Scientist: The target is a Variovorax protein of the antibiotic biosynthesis monooxygenase family. Its site spans a helical region and a strand, and our binder is a nanobody.

Target sequence: MIVEVAEFRVKAEDHAEFGKALATGVEKFLSRSRGYRSHRILGGIESLGRYLLVVQWESVEDHMHGFRGGPTFADWRAIISPFFVQPPKMEHFAISDES

Starting nanobody: QVQLQESGGGLVQAGGSLRLSCAASGRTFIVNAIGWFRQAPGKEREFVAAIEYYEPFTYDADSVKGRFAISRDNAKNTVYLQMNSLKPEDTAVYYCAAMLSLSDYDSEEAYNYWGQGTQVTVSS

The predicted pose of the binder on its target:
Amino acid sequence: MIVEVAEFRVKAEDHAEFGKALATGVEKFLSRSRGYRSHRILGGIESLGRYLLVVQWESVEDHMHGFRGGPTFADWRAIISPFFVQPPKMEHFAISDES
Amino acid sequence: QVQLQESGGGLVQAGGSLRLSCAASGRTFIVNAIGWFRQAPGKEREFVAAIEYYEPFTYDADSVKGRFAISRDNAKNTVYLQMNSLKPEDTAVYYCAAMLSLSDYDSEEAYNYWGQGTQVTVSS
């Protein structure tokens, strides 16, 4: 089990619309990918144009090869990328406090 | 783990062109970006260009903008650096590097795997 954290930057005035778009993209595409387990969408309080998408995957391979390299990644990006004011940032984490 | 091999370096006259290749092998699906850096004798290594592995975005250093073009062929796991209008100042060892995250493309600390380098020499 690993955690992907993706950071998105959008215009502050678009924050509510982007939040809905991100949730739609997760429901339609990301959550249906092999190895997906759960997610959280975090909207910035101090920076309304900042979002974090936190996704638990069974493996890095499921996220990278399965989703990013998979057939629906372009459809996912078509929903969310029109809002981007800069390229997203992303990295993976191990779960260190799992009980 | 990812292995990177540069090729295509050599001697070229000023104003000429050269195409570098960076072939990736191993667990290449974990790579999000490939970058090119260069190091001239007695200088620090500097960013040249980068390309995202899964998306069509590219990034160039100001010093090479309009002269160098980065591209990729994912079927071959290979990234290319087309270098045009070469100047003696472009003389350096060129390194390709792989970024497993998506972060600051011009920061060498963001890159996890490095090739051995290929020499480019531009004569006047």

Colleague: All structures and binding effects here are computed, with nothing measured. Numbering is sequential along each chain, so it follows no antibody scheme. Of the binder's loops, CDR1 faces the helical region, CDR3 meets the strand, and CDR2 reaches both the helical region and target Pro87.

Scientist: What does Ser103Thr in CDR3 do?

Colleague: The design is expected to be a stronger binder and becomes the reference, on which new swaps are made. Serine only grazes target Lys89, whereas threonine rests against target Glu91. Its extra methyl group may improve the fit along the strand.

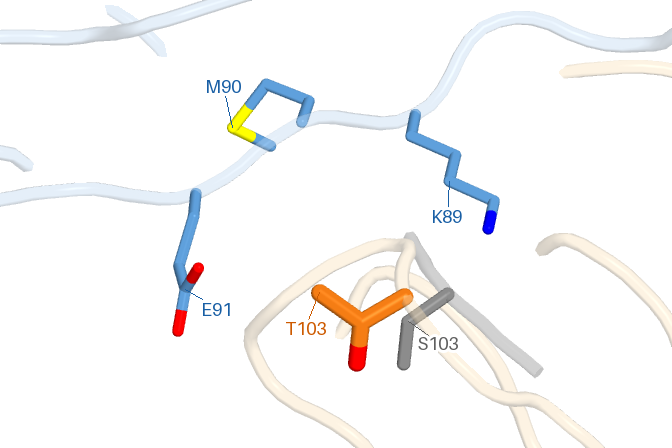
Ser103Thr, with the old side chain gray, the new one orange, and target Lys89, Met90 and Glu91 blue. Here and below, any dashes link polar atoms that lie close in one sampled model; the text counts only contacts that most of the models share.

Scientist: And Phe29Lys with Val31Leu, both in CDR1?

Colleague: We expect a far weaker binder. In the reference, Phe29 lies against target Glu61 and His65, and Val31 brushes target Met64. The new design cannot be placed reliably, so its contacts offer no explanation.

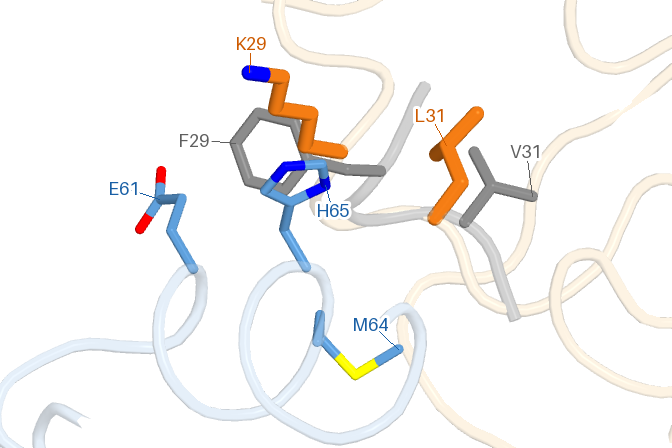
Phe29Lys and Val31Leu beside target Glu61, Met64 and His65.

Scientist: What about Phe29Ile, Tyr54Leu and Leu100Ile, one in each loop?

Colleague: Predicted binding is much weaker, and the binder's position is uncertain. Both Phe29 and Tyr54 lose their rings, the latter from against target Met64, Arg68 and Gly69. Leu100 only skims target Met90. Lost aromatic surface may matter, but no swap is isolated.

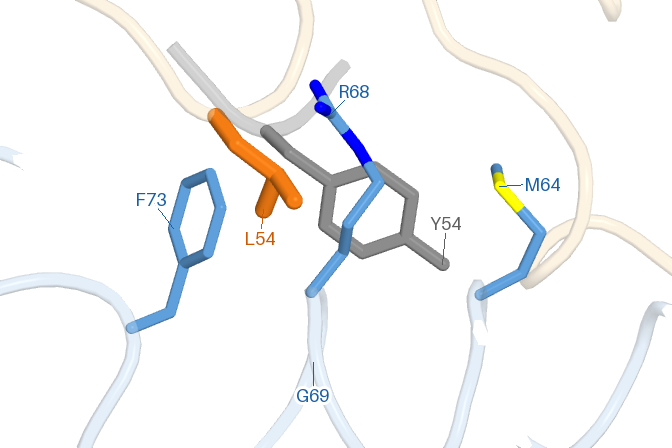
Tyr54Leu with target Met64, Arg68, Gly69 and Phe73.

Scientist: How does Val31Leu fare alone?

Colleague: It is expected to make a weaker binder. Leucine is longer than valine, yet either one only brushes target Met64, so the contacts don't explain the decline.

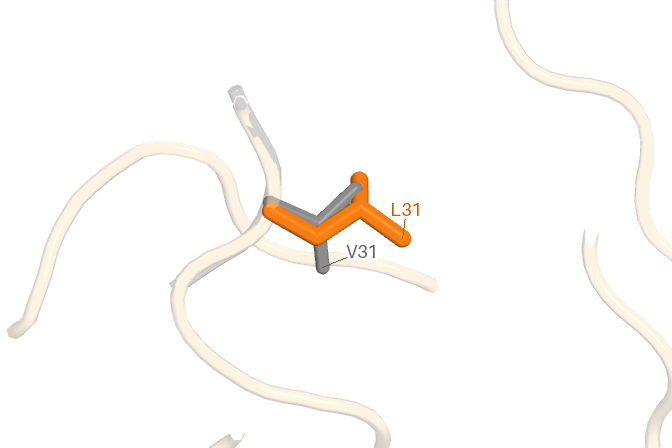
Val31Leu, with no target residue near enough to draw.

Scientist: And Phe29Lys alone?

Colleague: A far weaker binder is predicted. Lysine keeps the contact with target His65 but loses Glu61, and binder Leu102 comes away from target Lys89. Binder Arg27 gains a salt bridge to target Glu61 and binder Ile30 meets target Val60, apparently without compensating.

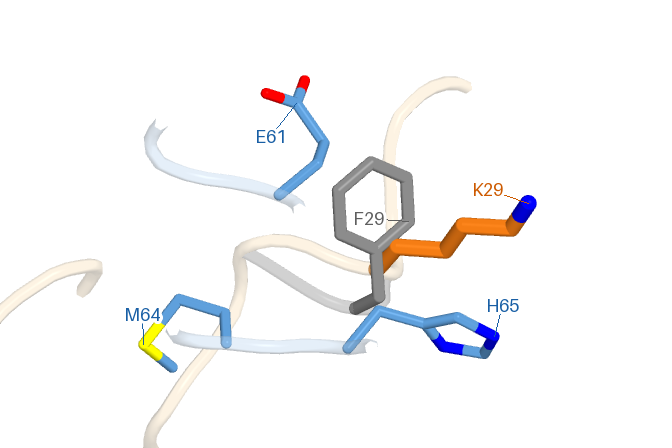
Phe29Lys near target Glu61, Met64 and His65.

Scientist: Suppose we combine Tyr54His and Phe57Glu in CDR2 with Leu102Gly in CDR3.

Colleague: Expect a much weaker binder, with no dependable placement. Tyr54 shrinks, and a charge replaces the Phe57 ring against target Pro87. In the reference, Leu102 lies along target Lys89 and Met90, with a backbone hydrogen bond to Met90. Glycine removes its side chain and adds flexibility. Any of these could contribute.

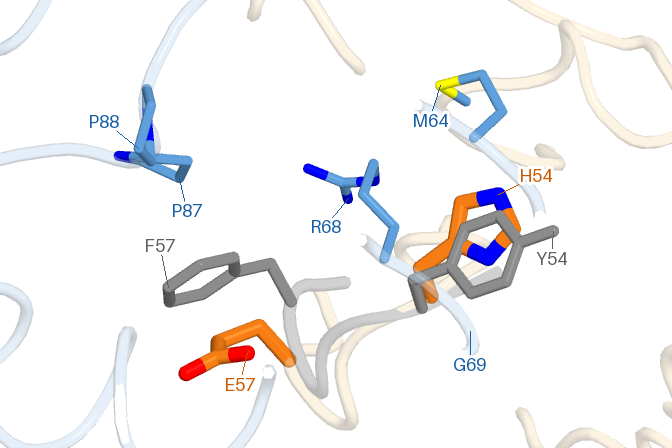
Tyr54His and Phe57Glu with target Met64, Arg68, Gly69, Pro87 and Pro88.

Scientist: What about Ile30Thr in CDR1 with Tyr54Phe?

Colleague: That is expected to be a weaker binder. Residue 30 still grazes target Val60 and Met64, and phenylalanine keeps tyrosine's contacts. One swap adds a hydroxyl and the other removes one, but the contacts reveal no cause.

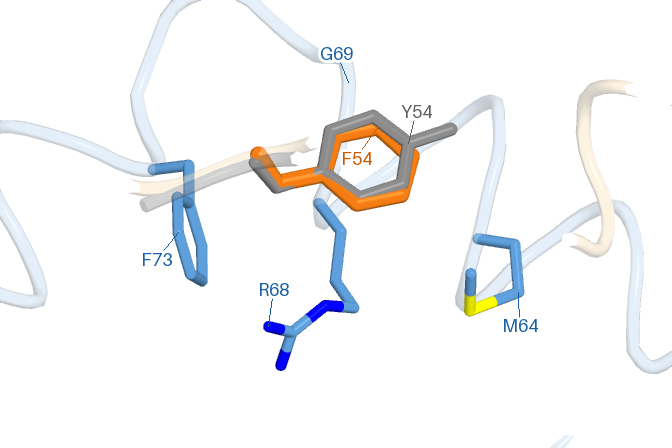
Tyr54Phe beside target Met64, Arg68, Gly69 and Phe73.

Scientist: What happens with Asn32Val in CDR1?

Colleague: Modelled binding is far weaker. Both side chains touch target Met64, but valine cannot make asparagine's hydrogen bond to target Arg68. Binder Phe29 also loses target His65, suggesting that the amide helps position this loop.

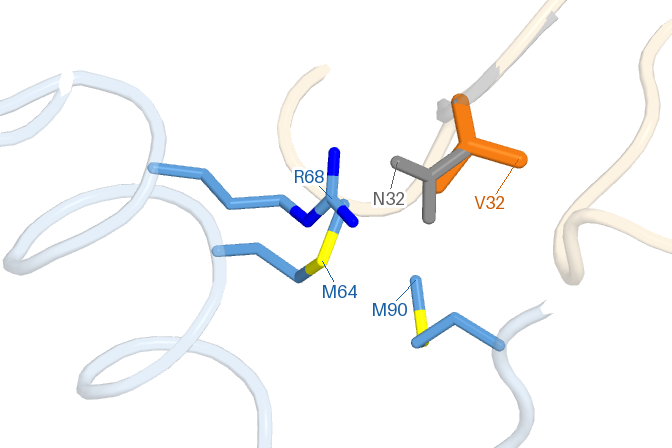
Asn32Val with target Met64, Arg68 and Met90.

Scientist: And Leu100Ser with Ser101Asn in CDR3?

Colleague: The pair is expected to give a far weaker binder. Leu100 has only a glancing contact with target Met90, while Ser101 sits against target Glu91. The swaps might disturb the loop's shape, though there is no trustworthy complex to show it.

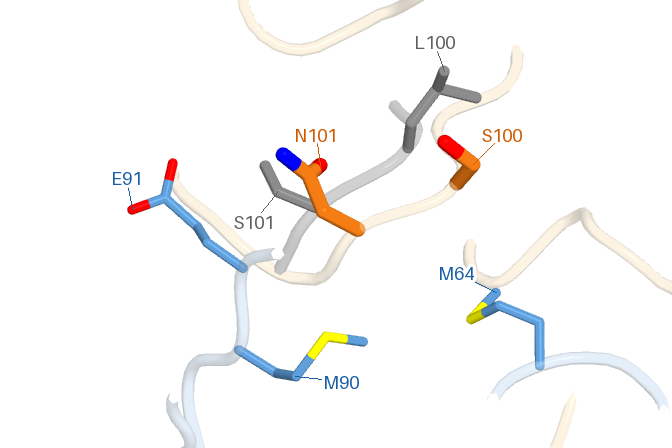
Leu100Ser and Ser101Asn near target Met64, Met90 and Glu91.

Scientist: What does Tyr59Phe in CDR2 do alongside Leu102Ser?

Colleague: We expect a weaker binder. Either ring at 59 rests on target Pro87. Serine keeps the backbone hydrogen bond with target Met90 and adds another, but gives up leucine's packing against target Lys89 and Met90. That loss may outweigh the gains, which include a salt bridge from binder Glu52 to target Arg68 and contact between binder Phe57 and target Pro88. Neither swap is isolated, though.

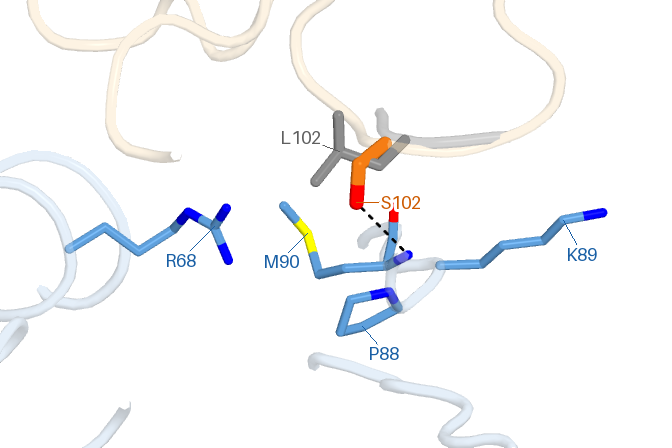
Leu102Ser with target Arg68, Pro88, Lys89 and Met90.

Scientist: How about Asn32Val with Leu102Phe?

Colleague: Much weaker binding is predicted, and the new contacts are uncertain. Valine again removes the amide that bonds to target Arg68. Since that swap is so costly alone, we can't judge the bulkier ring at 102.

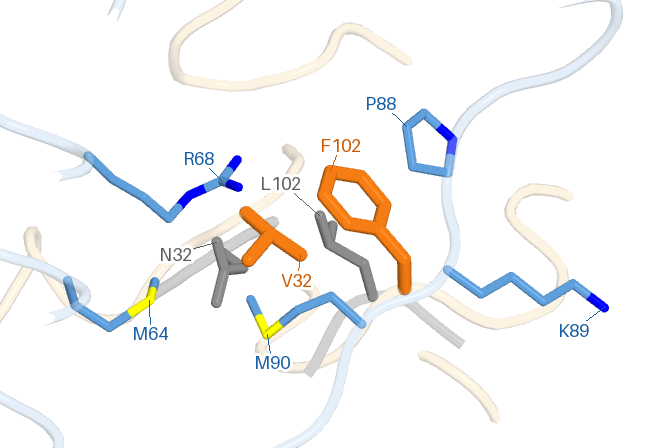
Asn32Val and Leu102Phe beside target Met64, Arg68, Pro88, Lys89 and Met90.

Scientist: And Phe29Lys with Ser101Arg?

Colleague: This design is expected to be a stronger binder, so both swaps join Ser103Thr in the reference. Arginine keeps serine's contact with target Glu91 and adds a salt bridge to it. Lys29 again holds only target His65, while binder Arg27 pairs with target Glu61 and binder Ile30 settles against target Val60 and Glu61. Binder Asn32 loses its hydrogen bond, and binder Glu55 and Phe57 lose their packing against target Arg77 and Pro87, respectively. Phe29Lys alone fares badly in the same background, so Ser101Arg makes the difference, probably through the new charge pair.

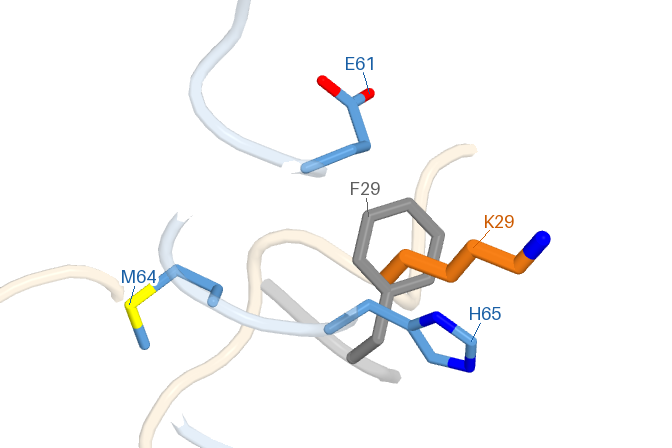
Phe29Lys with target Glu61, Met64 and His65.

Scientist: What about Glu55Gln in CDR2, with Met99Gln and Tyr105Trp in CDR3?

Colleague: A far weaker binder is expected, and its placement is unreliable. Glutamine removes the charge behind Glu55's salt bridges to target Arg68 and Arg77. Met99 and Tyr105 have no lasting target contact in the reference, but might support the loop's shape.

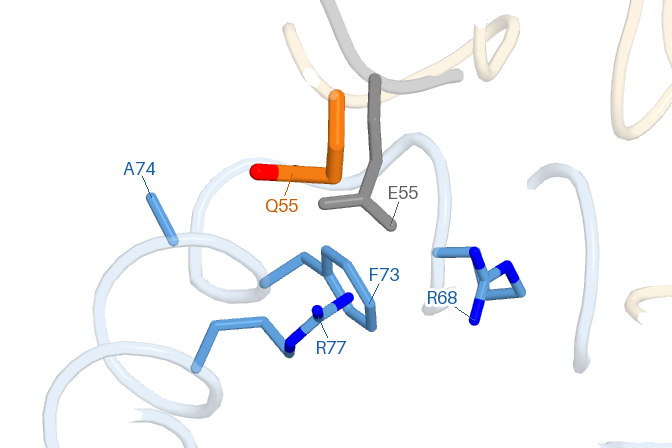
Glu55Gln near target Arg68, Phe73, Ala74 and Arg77.

Scientist: And Asn32Val, Glu55Gln and Met99Gln together?

Colleague: Again we expect a much weaker binder, with no credible complex to inspect. Asn32 now only leans on target Met64, so the lost hydrogen bond no longer serves as an explanation, and any of the swaps could be responsible.

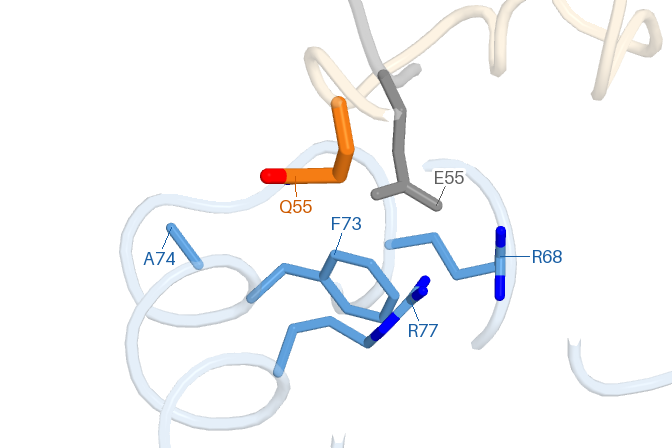
Glu55Gln beside target Arg68, Phe73, Ala74 and Arg77.

Scientist: How about Val31Phe and Glu55Gln, with Ser107Asp in CDR3?

Colleague: That is expected to be a stronger binder, and all three swaps enter the reference. Gln55 stays against target Phe73 and trades both salt bridges for a hydrogen bond to the backbone of target Arg68. Residue 31 still only skims target Met64, and residue 107 makes no lasting contact either way, so the source of the gain is unclear. Glu55Gln is evidently tolerable here, which casts suspicion on Met99Gln in the previous two designs.

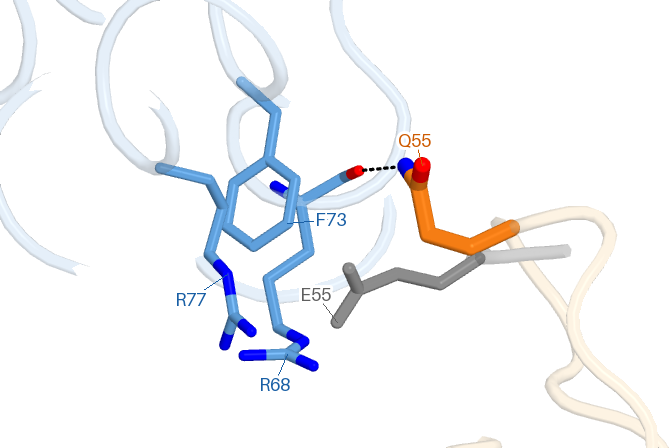
Glu55Gln with target Arg68, Phe73 and Arg77.

Scientist: What does Lys29Phe do, returning to the starting residue?

Colleague: It is predicted to give a far weaker binder. The ring touches target Glu61 instead of His65. Binder Asn32 regains its bond to target Arg68, but binder Arg27 loses its salt bridge and binder Ile30 leaves target Val60 and Glu61. The preferred residue at 29 seems to depend on the rest of the binder.

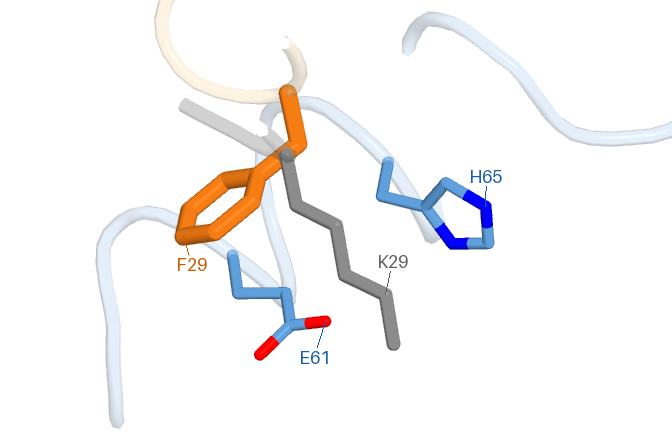
Lys29Phe beside target Glu61 and His65.

Scientist: And Arg27Gly in CDR1 with Asp104Glu in CDR3?

Colleague: Expect a weaker binder. Either acid at 104 forms a salt bridge with target Lys89. Glycine gives up the bridge to target Glu61, and although binder Lys29 takes over that pairing, it may be an incomplete substitute. The two swaps' effects can't be separated.

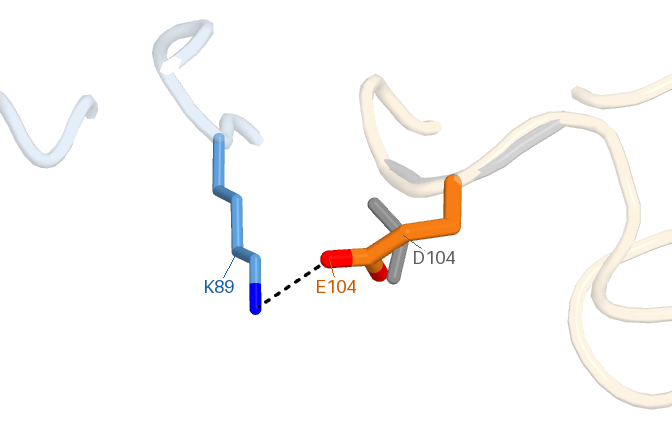
Asp104Glu with target Lys89.

Scientist: Which design is best overall?

Colleague: The one carrying Phe29Lys, Val31Phe, Glu55Gln, Ser101Arg, Ser103Thr and Ser107Asp. It is expected to be a far stronger binder than the start, and its interface is predicted with confidence.

Final nanobody: QVQLQESGGGLVQAGGSLRLSCAASGRTKIFNAIGWFRQAPGKEREFVAAIEYYQPFTYDADSVKGRFAISRDNAKNTVYLQMNSLKPEDTAVYYCAAMLRLTDYDDEEAYNYWGQGTQVTVSS

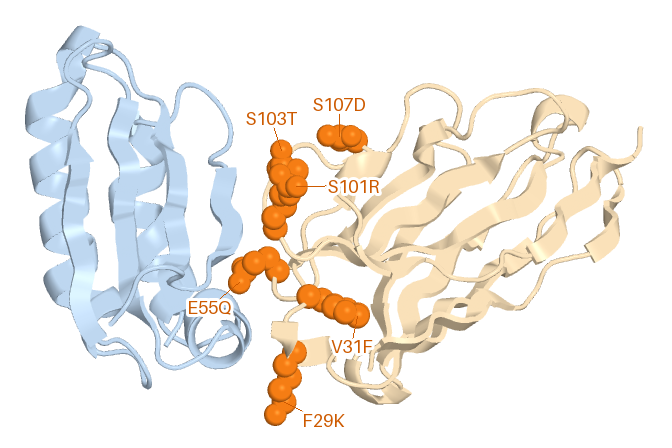
The final complex, with the target pale blue, the binder pale orange, and side chains that differ from the start as orange spheres.

Scientist: So what does this target want from a binder?

Colleague: Along the strand, the predictions favor complementary charges around a hydrophobic residue. Binder Arg101 pairs with target Glu91, while binder Asp104 and Thr103 bond to target Lys89. Between the charges, Leu102 covers target Pro88 to Met90 and makes a backbone hydrogen bond.

At the helical region, they favor a positive Arg27 for target Glu61, a nonpolar Ile30 by target Val60, and an amide at 32 and tyrosine at 54 against target Met64. Neutral Gln55 can serve beside target Arg68 and Phe73. Lys29, against target His65, is favored only in designs that also carry Arg101.

They argue against valine at 32 and leucine at 31 and, less certainly because those swaps come in groups, against replacing Tyr54, Met99, Leu100 or Leu102.